Q: The target is a DUF695 domain-containing protein from Mycoplasmatota.

Target sequence: MDDLVFKKMRVKPGTPGVYLYAPKEYQEMVQNQDFVDFNSQMNPKFIHLFVESKKEYEIRIQEALSIMDDDARLWISYKKSNNKVKYDINRDSFFIFAKKDGLIPNANISLDEEWSCVGFKKSLE

Starting minibinder: NLEERDREANREMALIYYEIFREQGKITDEEFEELVREFEEALERGFFDFIDVYEEFLRRKRRRR

A model of the two together, with the target as the first chain:
């Protein structure tokens, strides 16, 4: 996991942001990058939520939405299923979540071999 | 390999949403086909934001020259 993901996310350098429930590898990676300011006192414009299951999404999504302004971008990362582990959340689940939560998915990127990420913005129309 | 997976995932998501927009009457059948071609070109350049492509496409089509 490296900071090239923020280029894929098209984050403007210096963007105020927060991460929620991020794995240690993400927390370590973000210490050495200038794309997102995770120490900002400003309202976040970049919000990155991590979930490993539908239950975690249901519990955690309200915290993310409570801090999300209309112009903020929400990214939700989930674990990739493979032959050994099958997760109950995937890219298609986000179409259901997006509709329910007033969010429009606009991109899907890989963070690494374990994590995929879907970007969202609030529906304006 | 990850880049190829990202391109395919975004292509699939874009088609779902562009079909929804067509069904909602926001774009015509002809505009849908043009939009899909434009997004394929964006994918070749490494640009994955299919909502941004859609919004820029609409701005061009709704602005008469």
């Amino acid at each position: 996991m490296d900071d090239l993901v923020f280029k894929k996310m098209r984050v403007k350098p210096g963007t105020p942001g927060v991460y929620l429930y991020a794995p240690k590898e993400y927390q370590e990676m973000v210490q050495n990058q200038d794309f997102v300011d995770f120490n900002s006192q400003m309202n976040p414009k970049f919000i990155h939520l991590f979930v490993e299951s539908k239950k975690e999404y249901e519990i955690r999504i309200q915290e993310a939405l409570s801090i999300m302004d209309d112009d903020a971008r929400l990214w939700i990362s989930y674990k990739k299923s493979n032959n050994k582990v099958k997760y109950d959340i995937n890219r298609d689940s986000f179409f259901i979540f997006a509709k329910k939560d007033g969010l429009i998915p606009n991109a899907n990127i890989s963070l690494d071999e374990e994590w995929s990420c879907v970007g969202f913005k609030k529906s304006l129309e | 390999n990850l880049e190829e997976r990202d391109r395919e995932a975004n292509r699939e998501m874009a088609l779902i949403y562009y079909e929804i927009f067509r069904e909602q009457g926001k774009i015509t059948d002809e505009e849908f086909e043009e939009l899909v071609r434009e997004f394929e070109e964006a994918l070749e350049r490494g640009f994955f934001d299919f909502i941004d492509v859609y919004e820029e496409f609409l701005r061009r089509k709704r602005r008469r020259r």

A: Every structure and outcome here is a computed prediction, with nothing measured in a lab.

Q: Round 1 is A9->Y, in the binder's first helix, where the alanine rests against target N108. What happens?

A: The mutation is predicted to diminish binding, so the starting design remains the current lead. The variant cannot be placed reliably on the target. A tyrosine ring may simply be too bulky for a spot where the helix lies so close.

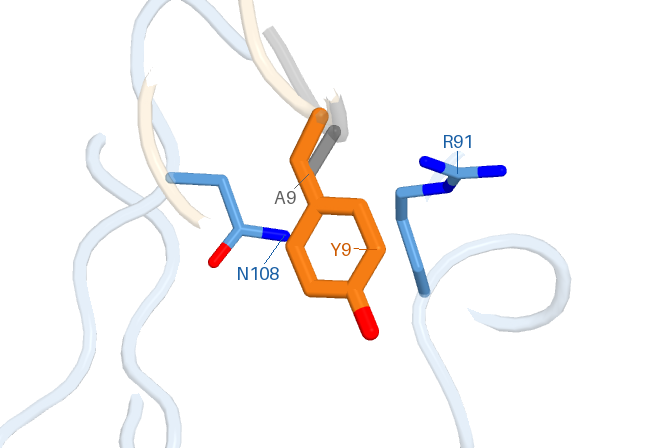
A9->Y beside target R91 and N108, with the old side chain in gray, the new one in orange and target residues in blue. The close-ups each come from a single predicted structure, whose polar contacts are dashed; the text follows the consensus of the predictions, so the two can differ.

Q: Round 2 tries L2->F. This leucine, at the start of the first helix, only grazes target K80, S110, D112 and E113.

A: It ranks about the same and is not kept. The phenylalanine settles against target S110, D112 and E113, and binder D52 gains a salt bridge to target K121. A greasy ring probably has little to gain from such a polar patch.

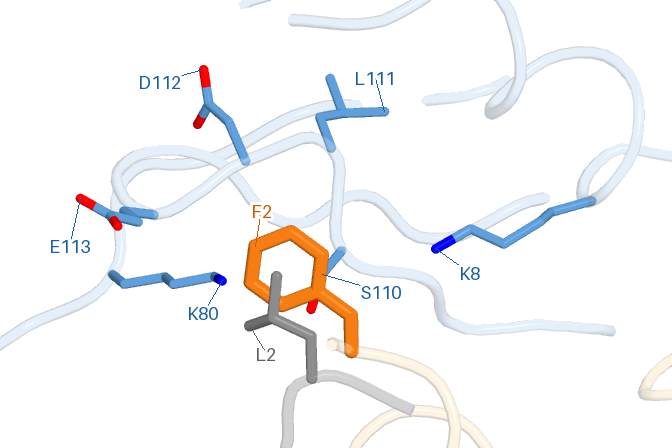
L2->F with target K8, K80, S110, L111, D112 and E113.

Q: Round 3 combines L2->H, at that same lightly touching leucine, with E3->N, at a glutamate that has no lasting target contact. How does the pair fare?

A: It ranks worse and is dropped. No dependable bound arrangement emerges, so contacts cannot explain the result, and neither mutation can be blamed alone.

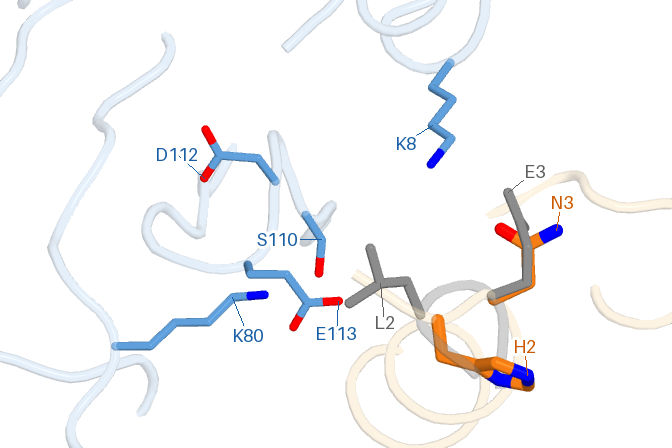
L2->H and E3->N, overlaid on the earlier design's pose, with target K8, K80, S110, D112 and E113.

Q: Round 4 is F48->Y, in the binder loop before the third helix. The phenylalanine brushes target N106, A107 and I109.

A: The modelled interaction gets stronger, and this becomes the current lead. The tyrosine sits against target I109, while binder D6 nestles closer to target S110. Adding a hydroxyl may settle the ring in a better position against the hydrophobic isoleucine.

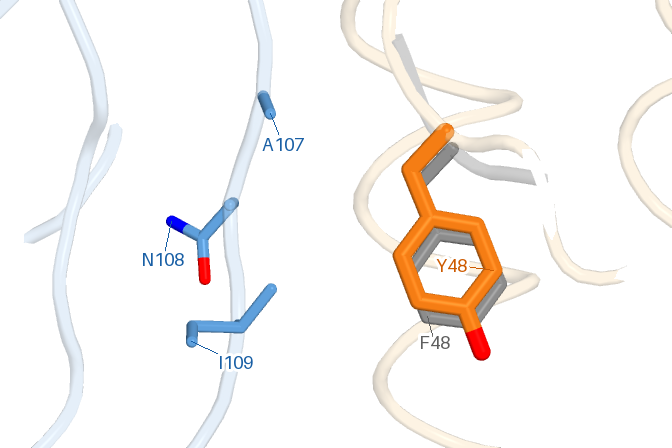
F48->Y beside target A107, N108 and I109.

Q: Round 5 brings Y17->L and D52->N. The tyrosine, in the first helix, lies against target F95 and P105, and the aspartate, in the third, just reaches target K121.

A: Together they are predicted to boost binding, and both carry forward. The leucine contacts target F95 and I104, while the asparagine has no consistent partner. Binder A9 shifts from target N108 to R91, and binder I51 now meets target K121. Leucine may fit the hydrophobic patch better, but the two effects are not separated.

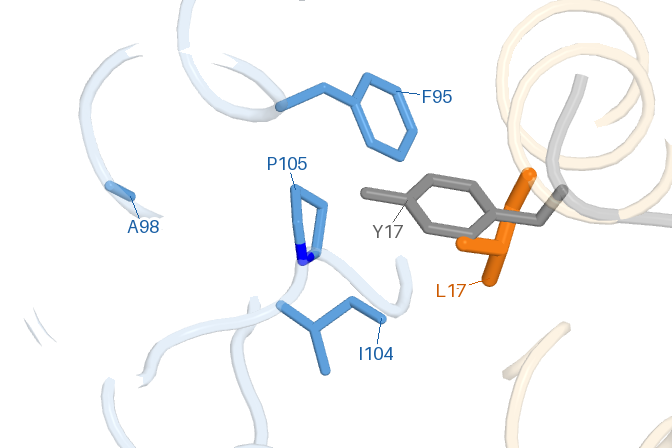
Y17->L with target F95, A98, I104 and P105.

Q: In round 6 the mutation is I51->K. This third-helix isoleucine touches target I104, N106 and K121. What does lysine do there?

A: It ranks far worse, leaving the current lead unchanged. The lysine lies along target K121 and E125 and makes hydrogen bonds involving backbone atoms with target N106 and K122, but no longer touches I104. Target K121 trades its salt bridge with binder E55 for one with binder D49, which eases away from target N106. Binder D6 also loses a hydrogen bond to target S110. The likely costs are lost hydrophobic contact and a positive charge placed beside another lysine.

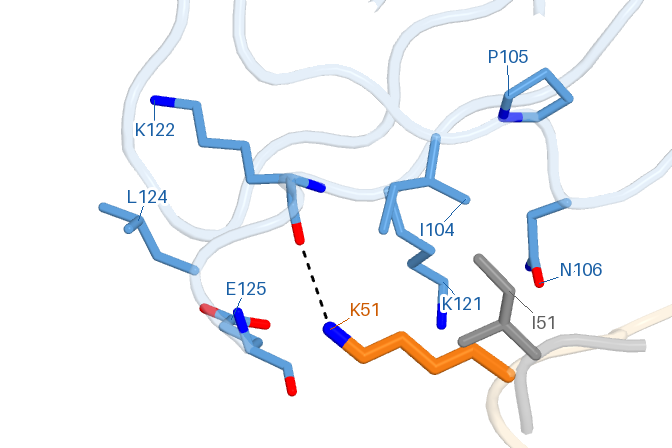
I51->K among target I104, N106, K121, K122 and E125.

Q: Round 7 tests E55->A, further along the third helix, where the glutamate forms that salt bridge with target K121.

A: This is expected to hurt a great deal, so the glutamate stays. Alanine makes no lasting contact with the target. With no other contact changes apparent, the charge pairing with target K121 looks like an important support for this end of the interface.

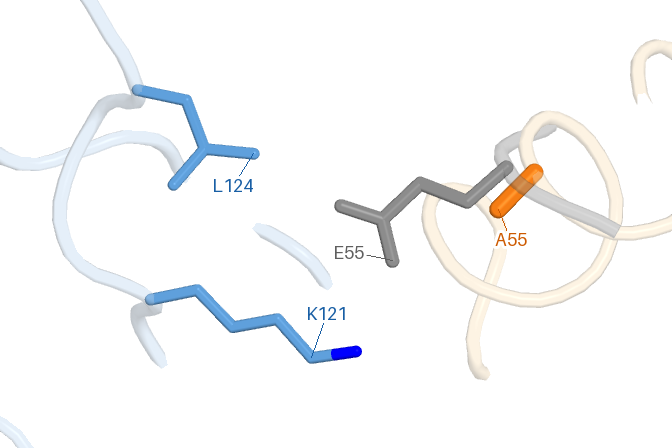
E55->A near target K121 and L124.

Q: Round 8 is D49->L. The aspartate, in the binder loop, touches target N106 and hydrogen bonds to it. How does that turn out?

A: It ranks better and becomes the current lead. The leucine lies against target R10 and W75 instead. Binder Y48 picks up target K8, and binder F50 and I51 gain backbone hydrogen bonds to target N106. Leucine plausibly covers the tryptophan ring and the arginine's carbon chain, while the neighbouring backbone takes over the aspartate's polar role.

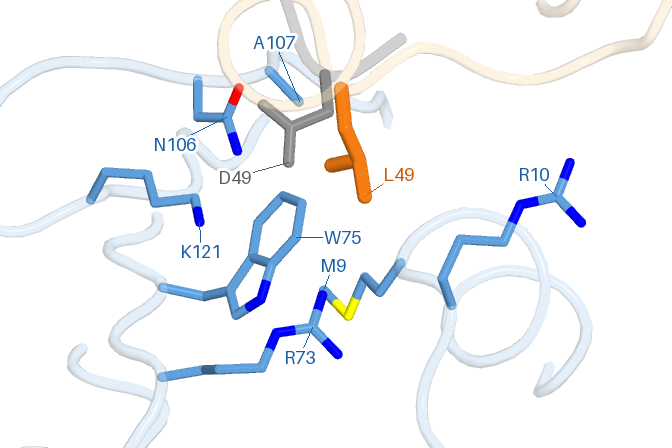
D49->L with target R10, W75, N106 and nearby residues.

Q: Round 9 pairs L2->F with F50->Q. The leucine skims target K80, S110 and E113. The phenylalanine opens the third helix, resting on target P105, N106 and A107, with its backbone hydrogen bonded to N106.

A: Predicted binding is essentially unchanged, and neither is kept. Binder F2 contacts target S110, D112 and E113. Binder Q50 holds on to target N106, backbone bonds included, but gives up P105 and A107. The first helix adjusts too: A9 moves from target R91 to N108, M13 reaches target A107, I16 reaches target D92, and L17 leaves target I104. The preserved backbone bonds may make glutamine tolerable, though the mutations could also offset each other.

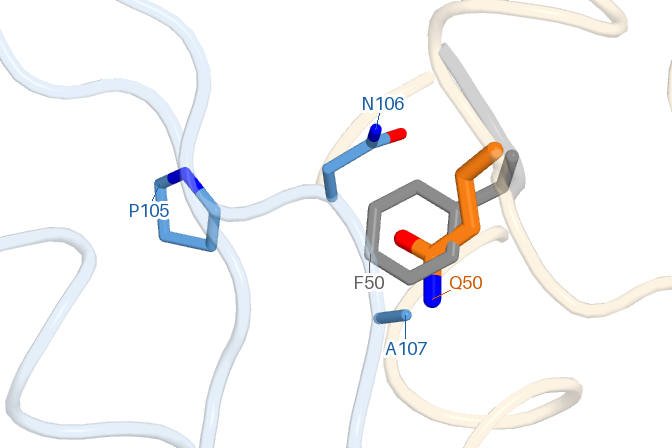
F50->Q beside target P105, N106 and A107.

Q: Round 10 is F47->Y, at a binder loop residue that leans on target R10. Does the hydroxyl matter?

A: The ranking hardly moves, and the current lead stands. Tyrosine leans on the same arginine, with small contact shifts elsewhere. The ring common to both residues presumably does the work.

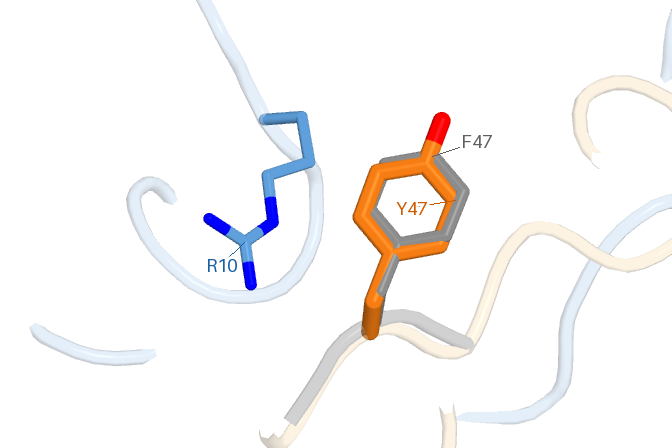
F47->Y next to target R10.

Q: Round 11 tries I51->Y. The isoleucine touches target I104, N106 and K121, and its backbone now hydrogen bonds to N106.

A: Tyrosine is expected to help, and it joins the current lead. It retains all those contacts, while binder N52 gains hydrogen bonds to target N106 and K121, and binder L2 meets target E113. Unlike lysine, a broad uncharged ring can probably cover both the target's isoleucine and the stem of its lysine without repulsion.

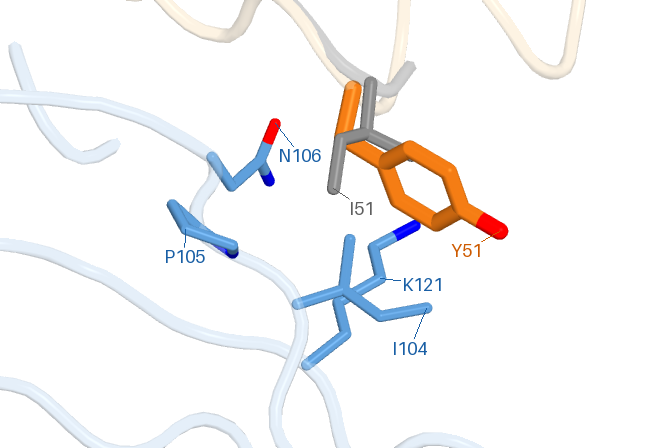
I51->Y with target I104, P105, N106 and K121.

Q: Round 12 applies F47->Y to this new lead, where the phenylalanine still lies against target R10.

A: Again the modelled interaction is about as strong as before, and phenylalanine stays. The tyrosine keeps the arginine contact, supporting the idea that either ring serves.

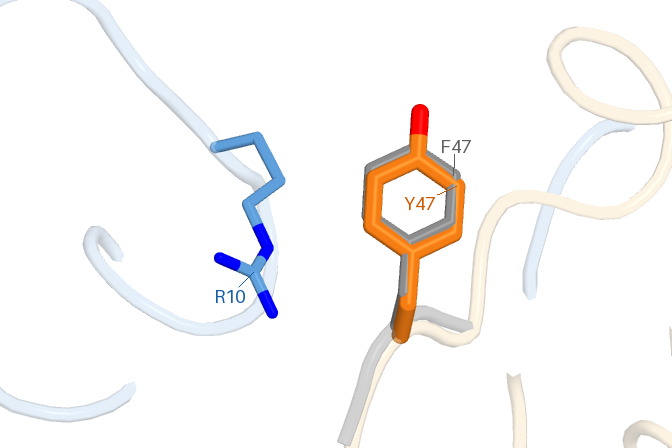
F47->Y and target R10.

Q: Round 13 is A9->N. The binder's alanine at this stage touches both R91 and N108 of the target. What is the prediction?

A: It ranks level with the current lead and is not adopted. Asparagine hydrogen bonds to both residues and rests against the arginine. It seems to fit where the larger tyrosine may not, but its new bonds perhaps only repay the cost of shedding water.

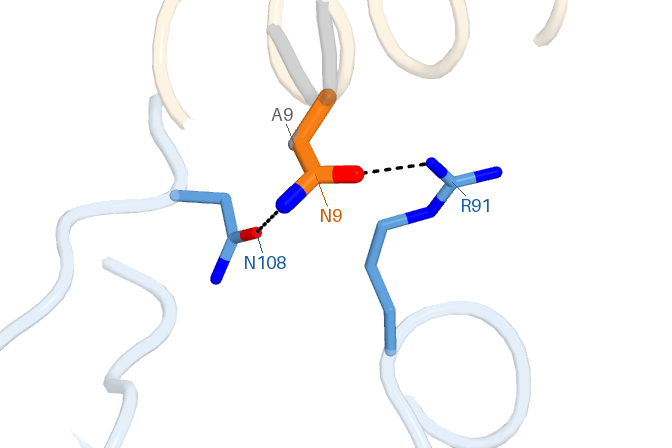
A9->N with target R91 and N108.

Q: Round 14 makes R5->E and N52->D. The first-helix arginine forms a salt bridge with target E113, and the asparagine hydrogen bonds to target N106 and K121.

A: The pair is expected neither to help nor to hurt, and is set aside. Binder E5 pairs with target K80, and binder D52 forms salt bridges with target R73 and K121 while still bonding to N106. Binder L2 slides from target E113 to S110. These may be roughly even exchanges of polar partners.

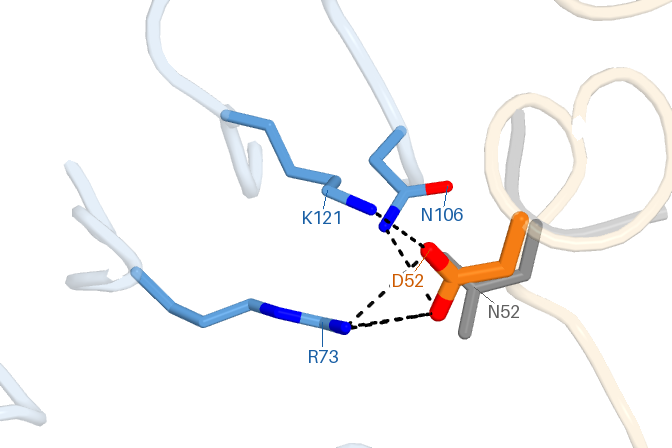
N52->D with target R73, N106 and K121.

Q: Round 15 is F50->E. The ring sits over target P105, N106 and A107, and the backbone bonds to N106. How does glutamate compare?

A: It is predicted to diminish binding sharply and is discarded. There is no trustworthy placement from which to read contacts. Since the similarly sized glutamine is tolerated alongside L2->F, the likely trouble is burying a negative charge against this uncharged stretch of strand.

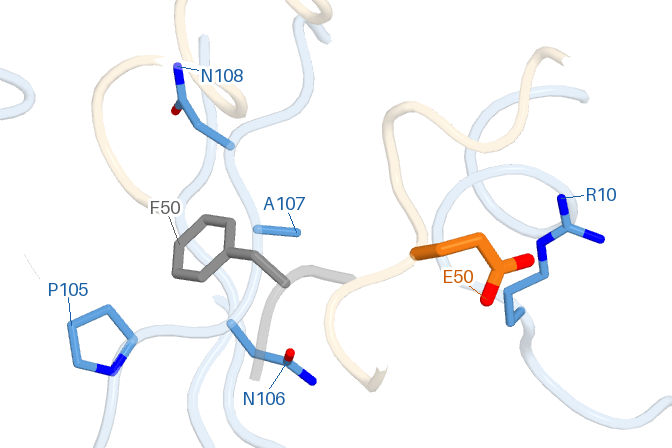
F50->E, overlaid on the earlier design's pose, with target R10, P105, N106, A107 and N108.

Q: Round 16 takes R5->E by itself, replacing the arginine that pairs with target E113.

A: There is no real change in rank, so arginine remains. The glutamate forms a salt bridge with target K80 and a hydrogen bond to target S110. The target offers both charges here, which may be why either sign works. The result also suggests that N52->D has little effect in round 14.

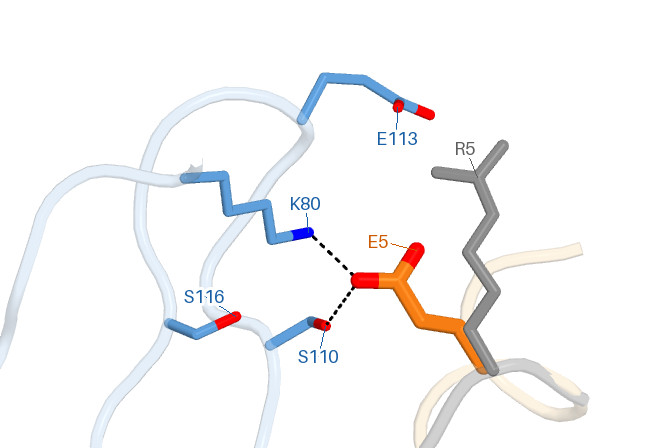
R5->E near target K80, S110, E113 and S116.

Q: Round 17 is L58->V, at a third-helix position without a regular target partner.

A: Predicted binding holds steady, and the mutation is not kept. Valine also stays clear of the target, so the smaller side chain probably leaves the interface undisturbed.

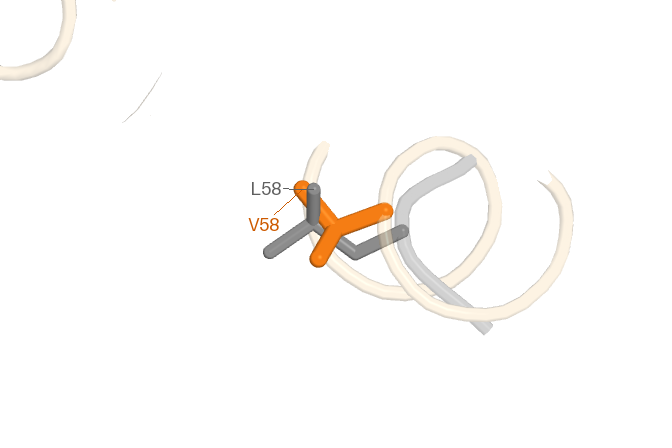
L58->V, with no target residue near enough to draw.

Q: Round 18 tests N10->Q. This first-helix asparagine touches target N108 and hydrogen bonds to its backbone. What does the extra length do?

A: The modelled interaction gets weaker, and asparagine stays. Glutamine keeps the same contacts, and binder Y48 gains others with target K8, R10 and A107. However, binder L2 leaves target D112 and E113, and binder D6 loses a hydrogen bond to target S110. The longer side chain may preserve its own bond by nudging the start of the helix away.

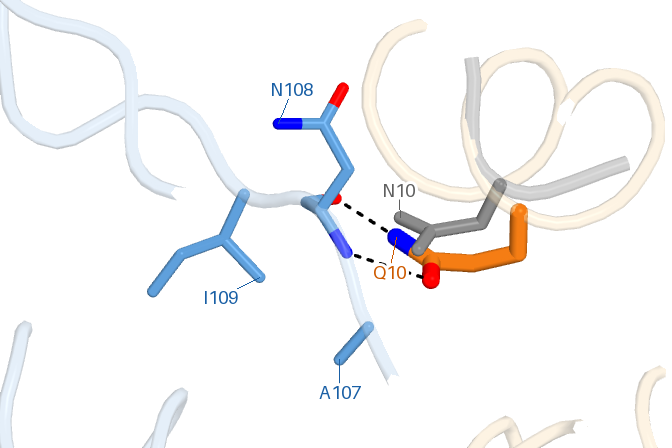
N10->Q beside target A107, N108 and I109.

Q: Round 19 is E33->D, in the binder's second helix, where the glutamate has no persistent contact with the target.

A: It ranks much the same and is left out. Aspartate finds no target partner either, as seems reasonable for a position away from the interface.

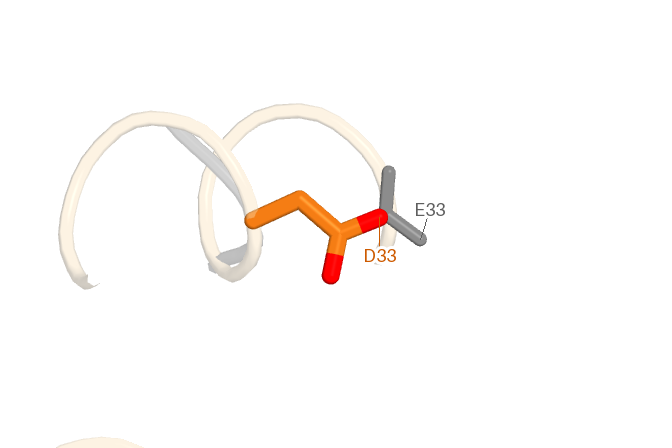
E33->D, with no target residue close enough to show.

Q: Which design comes out best overall?

A: The lead from round 11, carrying Y17->L, F48->Y, D49->L, I51->Y and D52->N. It ranks far better than the start, and its interface is predicted with confidence.

Final sequence: NLEERDREANREMALILYEIFREQGKITDEEFEELVREFEEALERGFYLFYNVYEEFLRRKRRRR

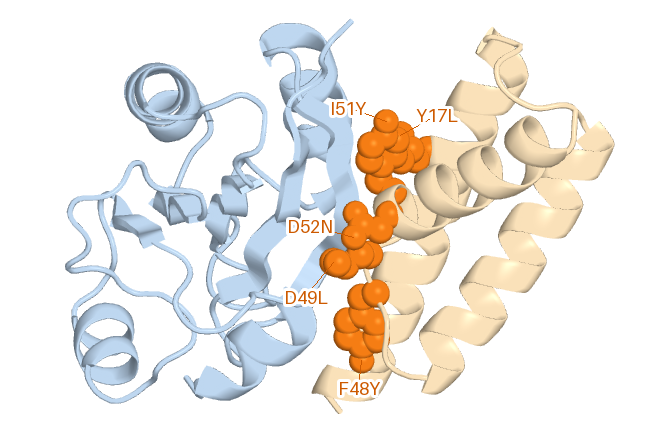
The whole final complex, with the target in pale blue, the binder in pale orange and side chains that differ from the start as orange spheres.

Q: What does this target want from a binder?

A: The predictions favor hydrogen bonds along the target strand from I104 to S110, flanked by hydrophobic contacts. In the binder's first helix, D6 bonds to target S110, and N10, preferred over glutamine, bonds to the backbone of target N108. Binder M13, I16 and L17 cover target F95, and binder E12 pairs with target R91, though none of these four is tested alone.

In the binder loop, they favor an aromatic ring at 47 against target R10, tyrosine at 48 against target I109, and leucine at 49 against target R10 and W75. The backbone of binder positions 50 to 52 holds target N106. Here the preference is for an uncharged residue at 50, tyrosine at 51 across target I104 and K121, and glutamate at 55 to pair with that lysine.

The largest predicted penalties come from glutamate at binder position 50, lysine at 51 and removing the acid at 55, and a bulky ring at 9 is also best avoided. Extra hydrogen bonds at 9, a charge reversal at 5 and conservative changes away from the interface bring no predicted gain.